Nanobody variants against elongation factor Ts

Target, elongation factor Ts from Citrifermentans bemidjiense: MSITAAQVNELRKATGAGLMDCKKALTETGGDHEKAIDYLRTKGLAAASKKAGRAATEGLVGSYIHAGGKIGVLVEVNCETDFVAKNENFQGFVKDIAMHIAAASPLYVRREEVPAELIEREKAIYREKAKESGKPAAIIEKILDGQINKFFADICLLEQTYVKDPDKTIQTFLNETIASIGENMSIRRFAKFVLGEGLAKKESDFAAEVAAAVGQ

Starting nanobody (VHH): EVQLVESGGGLVQPGGSLRLSCAASGRLDDFINIAWYRQAPGKGRELVAGIILDGFLHYADSVKGRFTISRDNAKNTLYLQMNSLRPEDTAVYYCAALDPYRRGPKVGRPSSMSYWGQGTLVTVSS

The two are predicted to dock like this:
Amino acid sequence: MSITAAQVNELRKATGAGLMDCKKALTETGGDHEKAIDYLRTKGLAAASKKAGRAATEGLVGSYIHAGGKIGVLVEVNCETDFVAKNENFQGFVKDIAMHIAAASPLYVRREEVPAELIEREKAIYREKAKESGKPAAIIEKILDGQINKFFADICLLEQTYVKDPDKTIQTFLNETIASIGENMSIRRFAKFVLGEGLAKKESDFAAEVAAAVGQ
Amino acid sequence: EVQLVESGGGLVQPGGSLRLSCAASGRLDDFINIAWYRQAPGKGRELVAGIILDGFLHYADSVKGRFTISRDNAKNTLYLQMNSLRPEDTAVYYCAALDPYRRGPKVGRPSSMSYWGQGTLVTVSS
Repeated sequence: MSITAAQVNELRKATGAGLMDCKKALTETGGDHEKAIDYLRTKGLAAASKKAGRAATEGLVGSYIHAGGKIGVLVEVNCETDFVAKNENFQGFVKDIAMHIAAASPLYVRREEVPAELIEREKAIYREKAKESGKPAAIIEKILDGQINKFFADICLLEQTYVKDPDKTIQTFLNETIASIGENMSIRRFAKFVLGEGLAKKESDFAAEVAAAVGQ
Repeated sequence: EVQLVESGGGLVQPGGSLRLSCAASGRLDDFINIAWYRQAPGKGRELVAGIILDGFLHYADSVKGRFTISRDNAKNTLYLQMNSLRPEDTAVYYCAALDPYRRGPKVGRPSSMSYWGQGTLVTVSS
């Protein structure tokens, strides 16, 4: 099986994986670029899965306060040892996750945490929209599946596209960090506060007054 | 409620430079995303450059190495330094901002922006 340097380079650019891992992925998939990408993602998940049963009760509570103090995030990331908790690579990961949460506003860490009643409500909404299209029922079901996956990708942190690197999800970023550090890690929970969110619309009245004064 | 006012557009020869400014009536660092977009005749608006929070920069491939986005939070002003201008850079340039209440801003999506300026025309022609 002949794997070219060009194929390896293209896979490296697409995935960020090391040279030897890319060669192995292409070899194992018969030179198929898309299958090699899937191979590398599965292997990263498999390495993380082998560590998943280890107790991970150490870690860091990271924070990010956006300038002006109007947005704040706390996130708990666990690891196995206090040694790793003090590691700069681990701490950098936690800071990057906090900043991502501030920008991307997830509601849950993982899809397993999304209440079933919310999922069913979203399905009902998409089903109604799809019926108005007039498409066949089989097509509607495929559209529904796609919309539900998009819904999870929007609200679940691990499935969101990483704002710093749009070629990877947060799950992929986590898996890469686990592989690099060599300890089990998990993003356990987070909170995001936005000043005034959920309060009565006092700011709307002020904004209207300012707009009226400025716009004349 | 927030006003964005662009300035600095004009007619320039290919290879020339312009610096666009966007003055904001509110604090720029209160927004999740602040960015420059452009719209060429007959086309949709496209992202030119953006700043997410205060740390993440994004540039369209067509302008990398030629354009530089920056901001001055003390002056509440966003800048776009445009060098080595080409005729295909001809467009109306817009300043845009995303308020902090929007879920998950996506780089490159004009429909996700909360506030828009009126635009400033940049024409690059010989």

The site on the target spans helical residues (M99, A102 to A104, D154), strand residues (Y64, I71, V194) and loops that include H66, K70, S105, V163, K164 and L195 to E197. All three of the binder's CDR loops reach it. Numbering is sequential along each chain, with no antibody scheme.

All structures and outcomes here are computed, and none has been checked by experiment. Each variant is made from, and compared with, the reference: the best design so far, initially the starting nanobody.

1. L53F changes a CDR2 leucine that rests against target Y64, H66 and A103. The variant is predicted to bind worse. It has no reliable placement on the target, so a poor fit of the larger ring is only a guess.

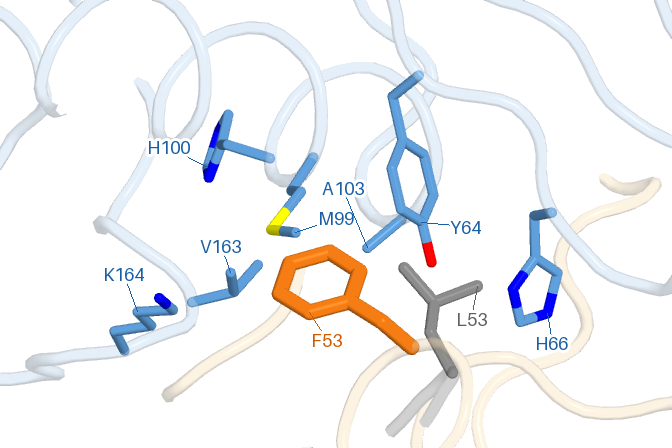
L53F near target Y64, H66 and A103, with the old side chain gray, the new one orange and target residues blue. In every panel, a dashed line is a polar contact in that particular model; some don't hold up in repeat predictions, and the text doesn't count them.

2. I32R and D54T replace a CDR1 isoleucine touching target A103 and a CDR2 aspartate hydrogen-bonded to target Y64. The pair ranks lower. Its binding geometry is uncertain, and either the added charge or the missing carboxylate could be responsible.

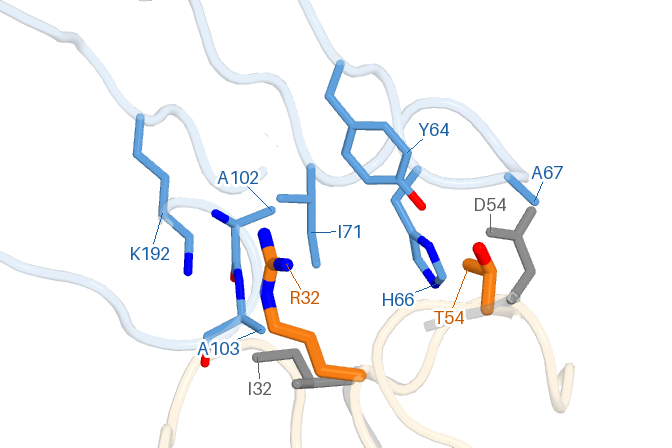
I32R and D54T laid onto the reference pose, near target Y64, H66 and A103.

3. G104A adds a methyl group to a CDR3 glycine that shares a backbone hydrogen bond with target A104. Predicted binding is much stronger, and this becomes the reference. The alanine only grazes target A103 and A104, but its neighbors gain contacts: binder Y101 with target L195, and binder P105 with target D154. Binder R103 trades packing on target I155 for a hydrogen bond to the target S105 backbone. Alanine, being less flexible, may hold the loop in a favorable shape.

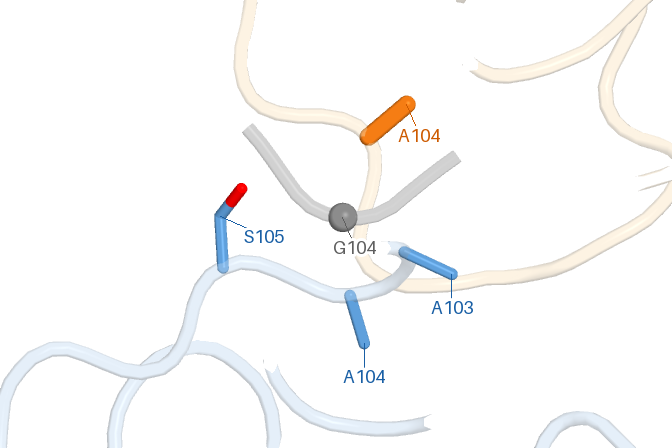
G104A beside target A103, A104 and S105.

4. H58V removes a CDR2 histidine that hydrogen-bonds to the target V163 backbone and touches target K164. The ranking is about level, so the reference stays. Valine makes no lasting contact, suggesting that the histidine's interactions add little.

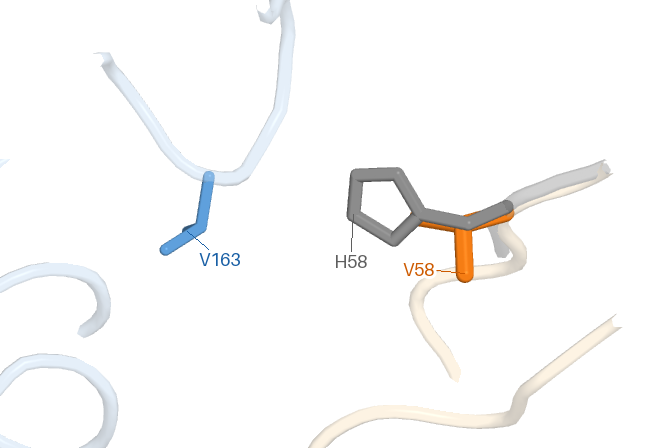
H58V near target V163, with the old binder laid onto the new pose.

5. D29Y and L53I alter a CDR1 aspartate whose backbone hydrogen-bonds to target H66, and the leucine now nestled among target Y64, H66, M99, A102 and A103. Predicted binding is much weaker. Tyrosine keeps the bond and adds packing on target H66 and A67, while isoleucine misses target M99. Binder F31 loses its backbone bond to target H66, and binder Y101 its packing on target L195. Neither swap can be blamed alone.

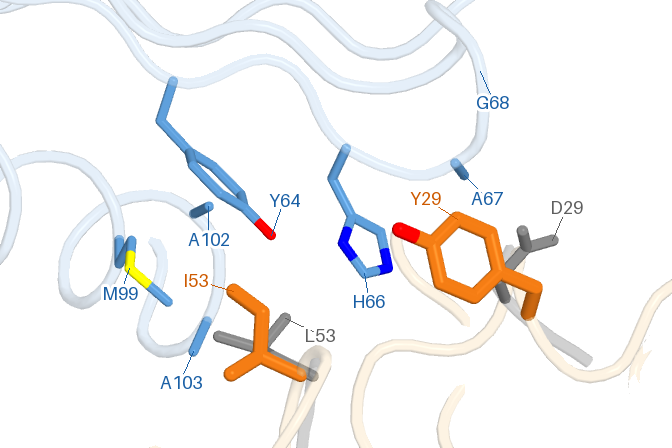
D29Y and L53I near target Y64, H66 and M99, with the old binder laid onto the new pose.

6. D29W changes only the aspartate whose backbone bonds to target H66. This variant ranks lower. Tryptophan finds no steady partner, and binder R27 comes near the like-charged target K70. A displaced CDR1 may outweigh a salt bridge gained between binder K106 and target D154.

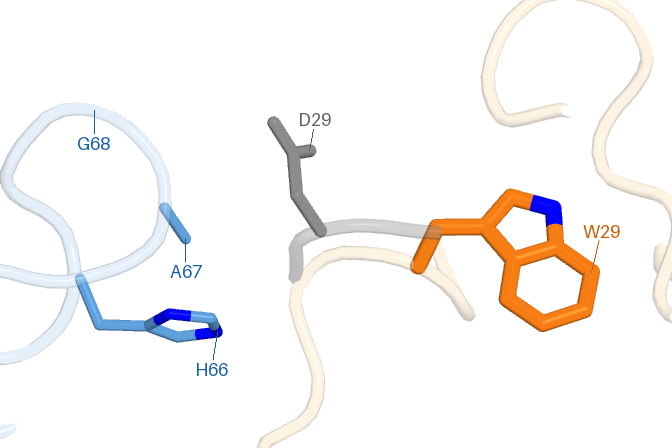
D29W beside target H66, A67 and G68.

7. G55S gives a side chain to a CDR2 glycine with no stable target contact. The swap is predicted to destabilize the complex. Serine just brushes target M99, while binder F31 and R103 lose hydrogen bonds to target H66 and S105, respectively. The loop may need a backbone shape that glycine adopts more easily.

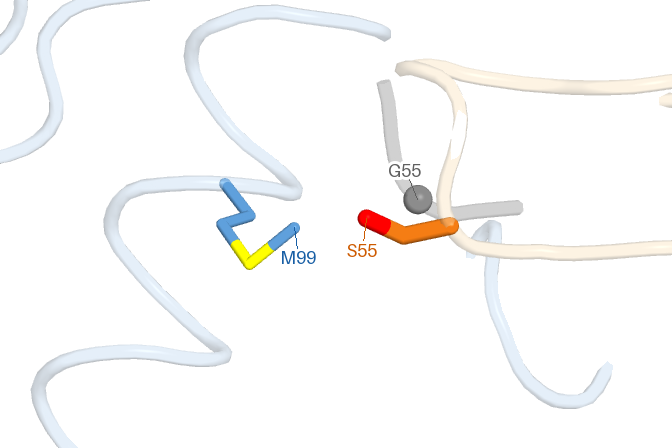
G55S near target M99.

8. I52L rearranges a CDR2 side chain that lightly touches target A103. The variant is predicted to bind better and becomes the reference. Leucine takes over contact with target V163 from binder F56, and binder V107 settles against target A103, although binder Y101 leaves target E197. Branching farther from the backbone probably suits this hydrophobic patch.

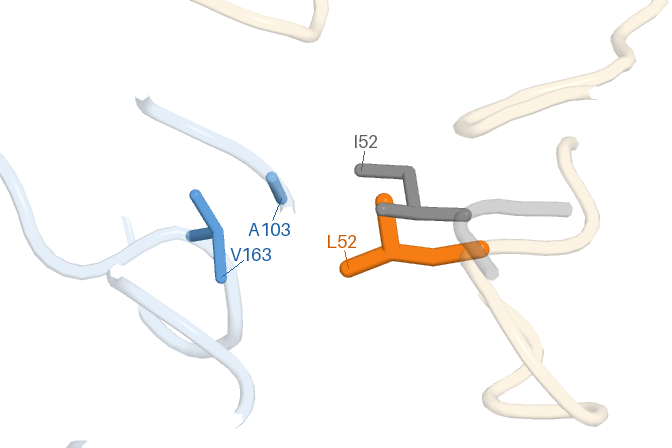
I52L with target A103 and V163.

9. R109K exchanges a CDR3 arginine that has no steady target partner. Predicted binding is essentially unchanged, and the swap is not kept. Lysine is equally unengaged, consistent with a conservative change outside the interface.

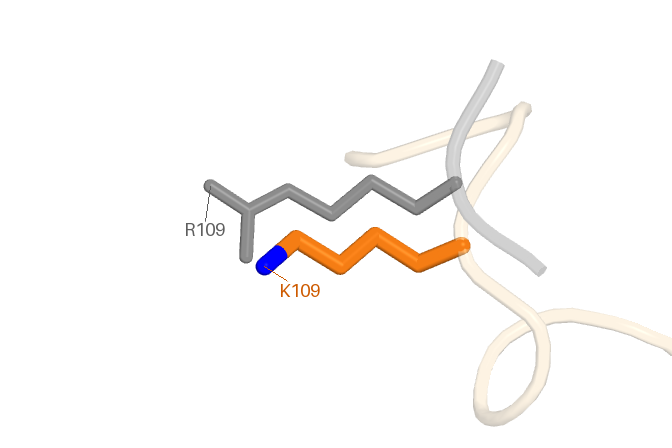
R109K, with no target residue close enough to draw.

10. D54Y replaces the aspartate that now hydrogen-bonds to target Y64 and H66 and lies against the former. It ranks far lower. No dependable pose emerges, but a bulky ring plausibly cannot stand in for a small hydrogen-bond acceptor here.

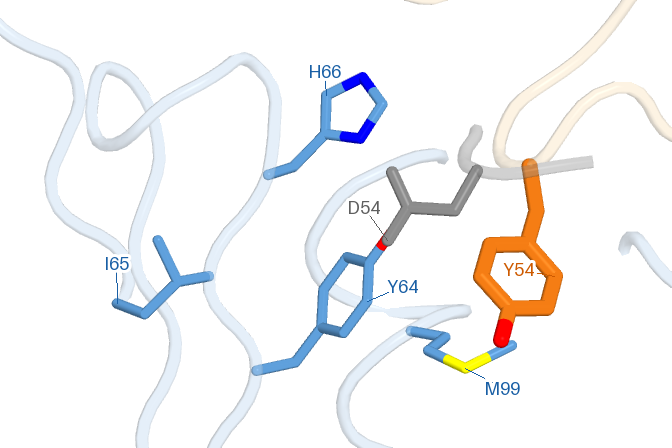
D54Y near target Y64, H66 and M99.

11. Y101F removes the hydroxyl from a CDR3 tyrosine that sits on target V194 and hydrogen-bonds to the target L195 backbone. The variant ranks about the same, and tyrosine stays. Phenylalanine lies along target V194 to E197, so broader packing may offset the lost bond.

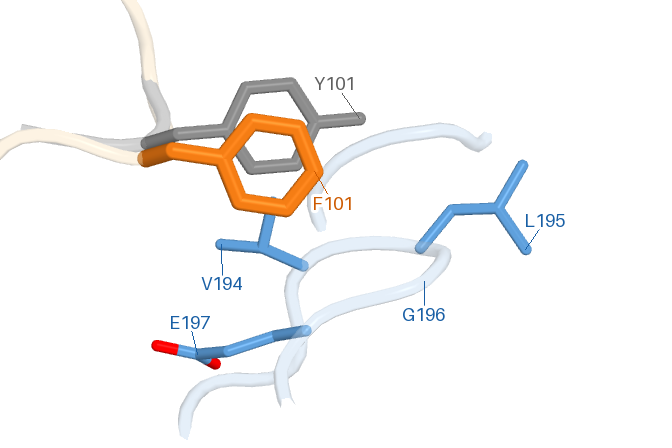
Y101F along target V194, L195, G196 and E197.

12. P105D replaces a CDR3 proline resting on target D154. The variant is predicted to bind much worse. Aspartate holds no contact, and binder V107 comes off target A103. Repulsion between the new carboxylate and target D154 is a likely cause.

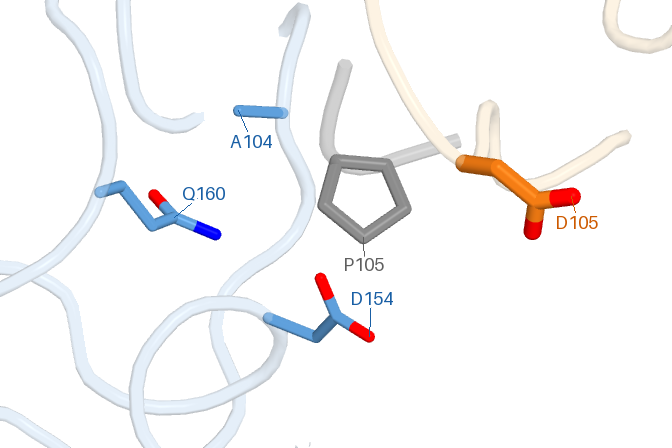
P105D near target A104, D154 and Q160.

13. D30I and L53S replace a CDR1 aspartate salt-bridged to target K70 and the leucine touching target Y64, H66, M99 and A103. Predicted binding is weaker. The binder sits differently, with its I30 backbone bonded to target H66 and its S53 to target Y64. These hydrogen bonds apparently do not repay the lost charge pair and packing, though the two effects cannot be separated.

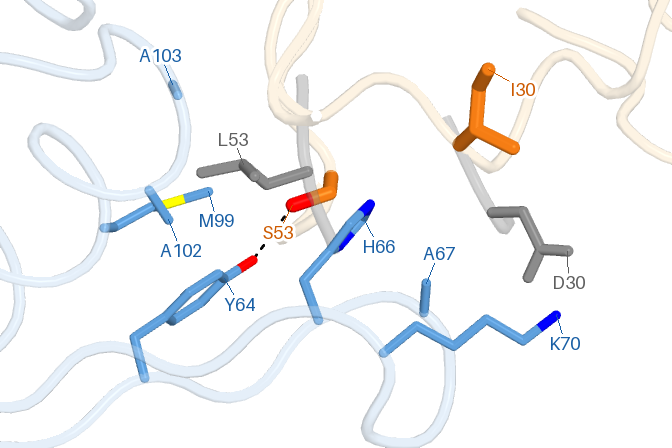
D30I and L53S near target Y64, H66 and K70.

14. P105W again replaces the proline on target D154. Predicted binding holds about steady, and proline is retained. Tryptophan reaches target A103 and V163 and forms a backbone hydrogen bond with target A104, while binder R103 loses its bonds to target S105 and D154. Gains and losses seem to cancel, which suggests that aspartate's problem here is its charge more than the absence of proline.

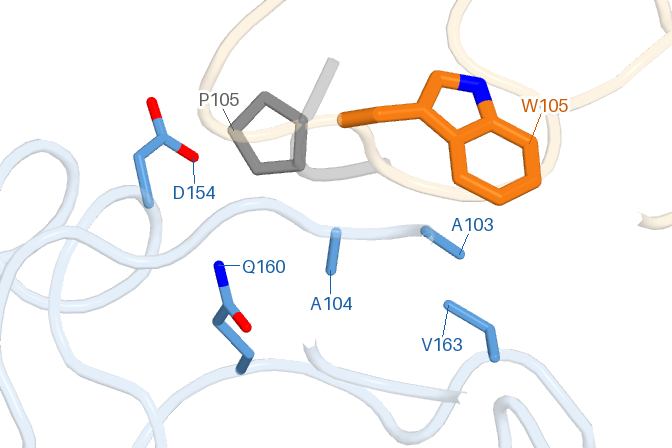
P105W near target A103, A104, D154 and V163.

15. R103L removes the CDR3 arginine that hydrogen-bonds to the backbones of target S105 and D154 and leans on the former. The swap is predicted to destabilize the complex greatly. Leucine touches target S105 and E209, but its side chain cannot donate hydrogen bonds, which probably explains the drop.

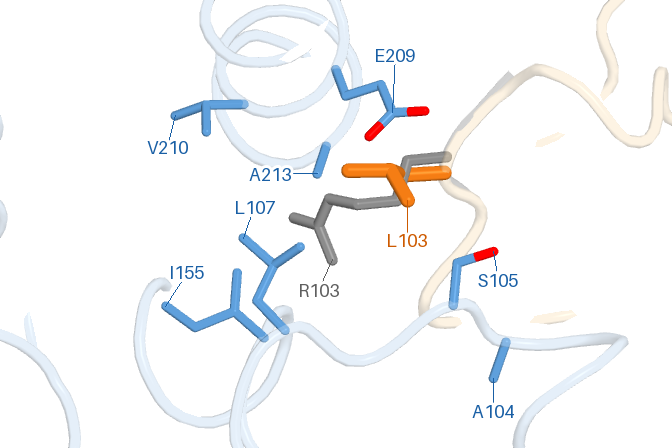
R103L near target S105, L107 and E209.

16. L52F and F56L exchange the CDR2 side chains lying on target V163 and K164, respectively. The pair ranks far lower. Binder L56 still meets target K164, but binder F52 has no stable contact, and binder R103 loses its hold on target S105 and D154. A misfit at position 52 is plausible, although neither swap is tested alone.

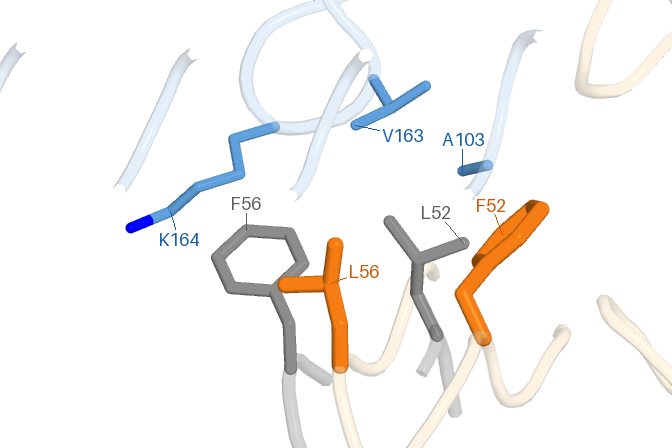
L52F and F56L near target A103, V163 and K164.

17. N33L in CDR1 and G108Y in CDR3 change two residues without steady target contacts. Predicted binding is stronger, and both swaps enter the reference. Leucine stays unengaged, while tyrosine hydrogen-bonds to the target V163 backbone. Binder D54 gains a salt bridge to target K164 and binder R103 reaches target L107, though binder F31 loses its bond to target H66. The tyrosine offers the more visible explanation, but leucine could help indirectly.

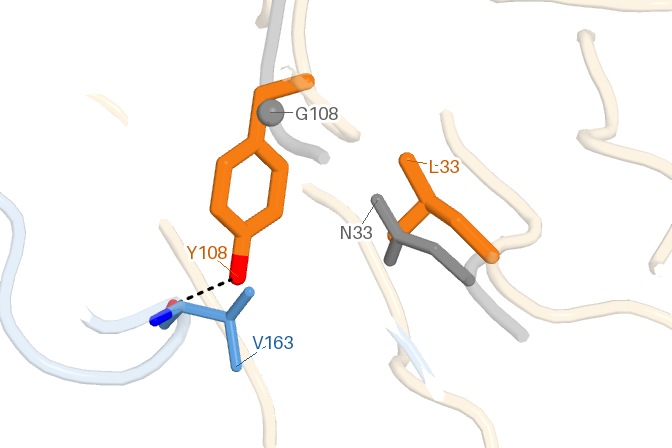
N33L and G108Y, shown with target V163.

Variant 17 is the best design overall. It carries N33L, I52L, G104A and G108Y, has a confidently modelled interface, and is predicted to bind far better than the start.

Final sequence: EVQLVESGGGLVQPGGSLRLSCAASGRLDDFILIAWYRQAPGKGRELVAGILLDGFLHYADSVKGRFTISRDNAKNTLYLQMNSLRPEDTAVYYCAALDPYRRAPKVYRPSSMSYWGQGTLVTVSS

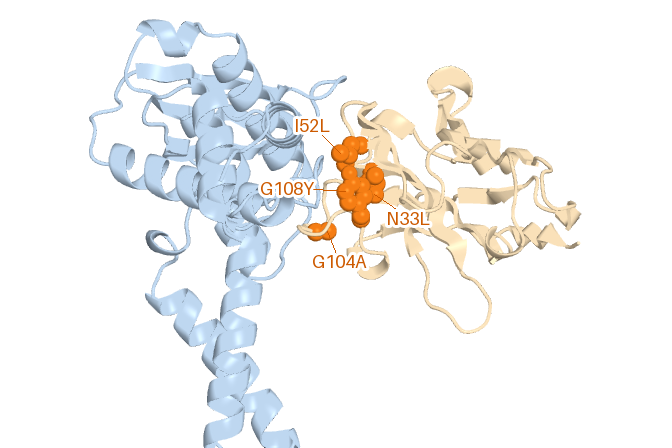
The final complex, with the target pale blue, the binder pale orange and side chains that differ from the start as orange spheres.

Against this target, the predictions favor closely fitted aliphatic side chains around target A103 and V163, supplied by binder I32, L52, L53 and V107. Leucine outranks isoleucine at binder position 52, and every variant that changes binder L53 ranks lower. They also favor polar partners for the target backbone, especially binder R103 bonding to target S105 and D154, and possibly binder Y108 bonding to target V163. In the best design, binder D30, D54 and K106 pair with the opposite charges of target K70, K164 and D154.

Elsewhere in the binder, the predictions prefer alanine to glycine at 104, glycine to serine at 55, and aspartate to tryptophan at 29. Either tyrosine or phenylalanine serves at 101, against target V194, and positions 58 and 109 tolerate the swaps tried. The changes they argue against are aromatic bulk at binder positions 29, 53 and 54, a purely hydrophobic side chain at 103, and a negative charge at 105, beside target D154.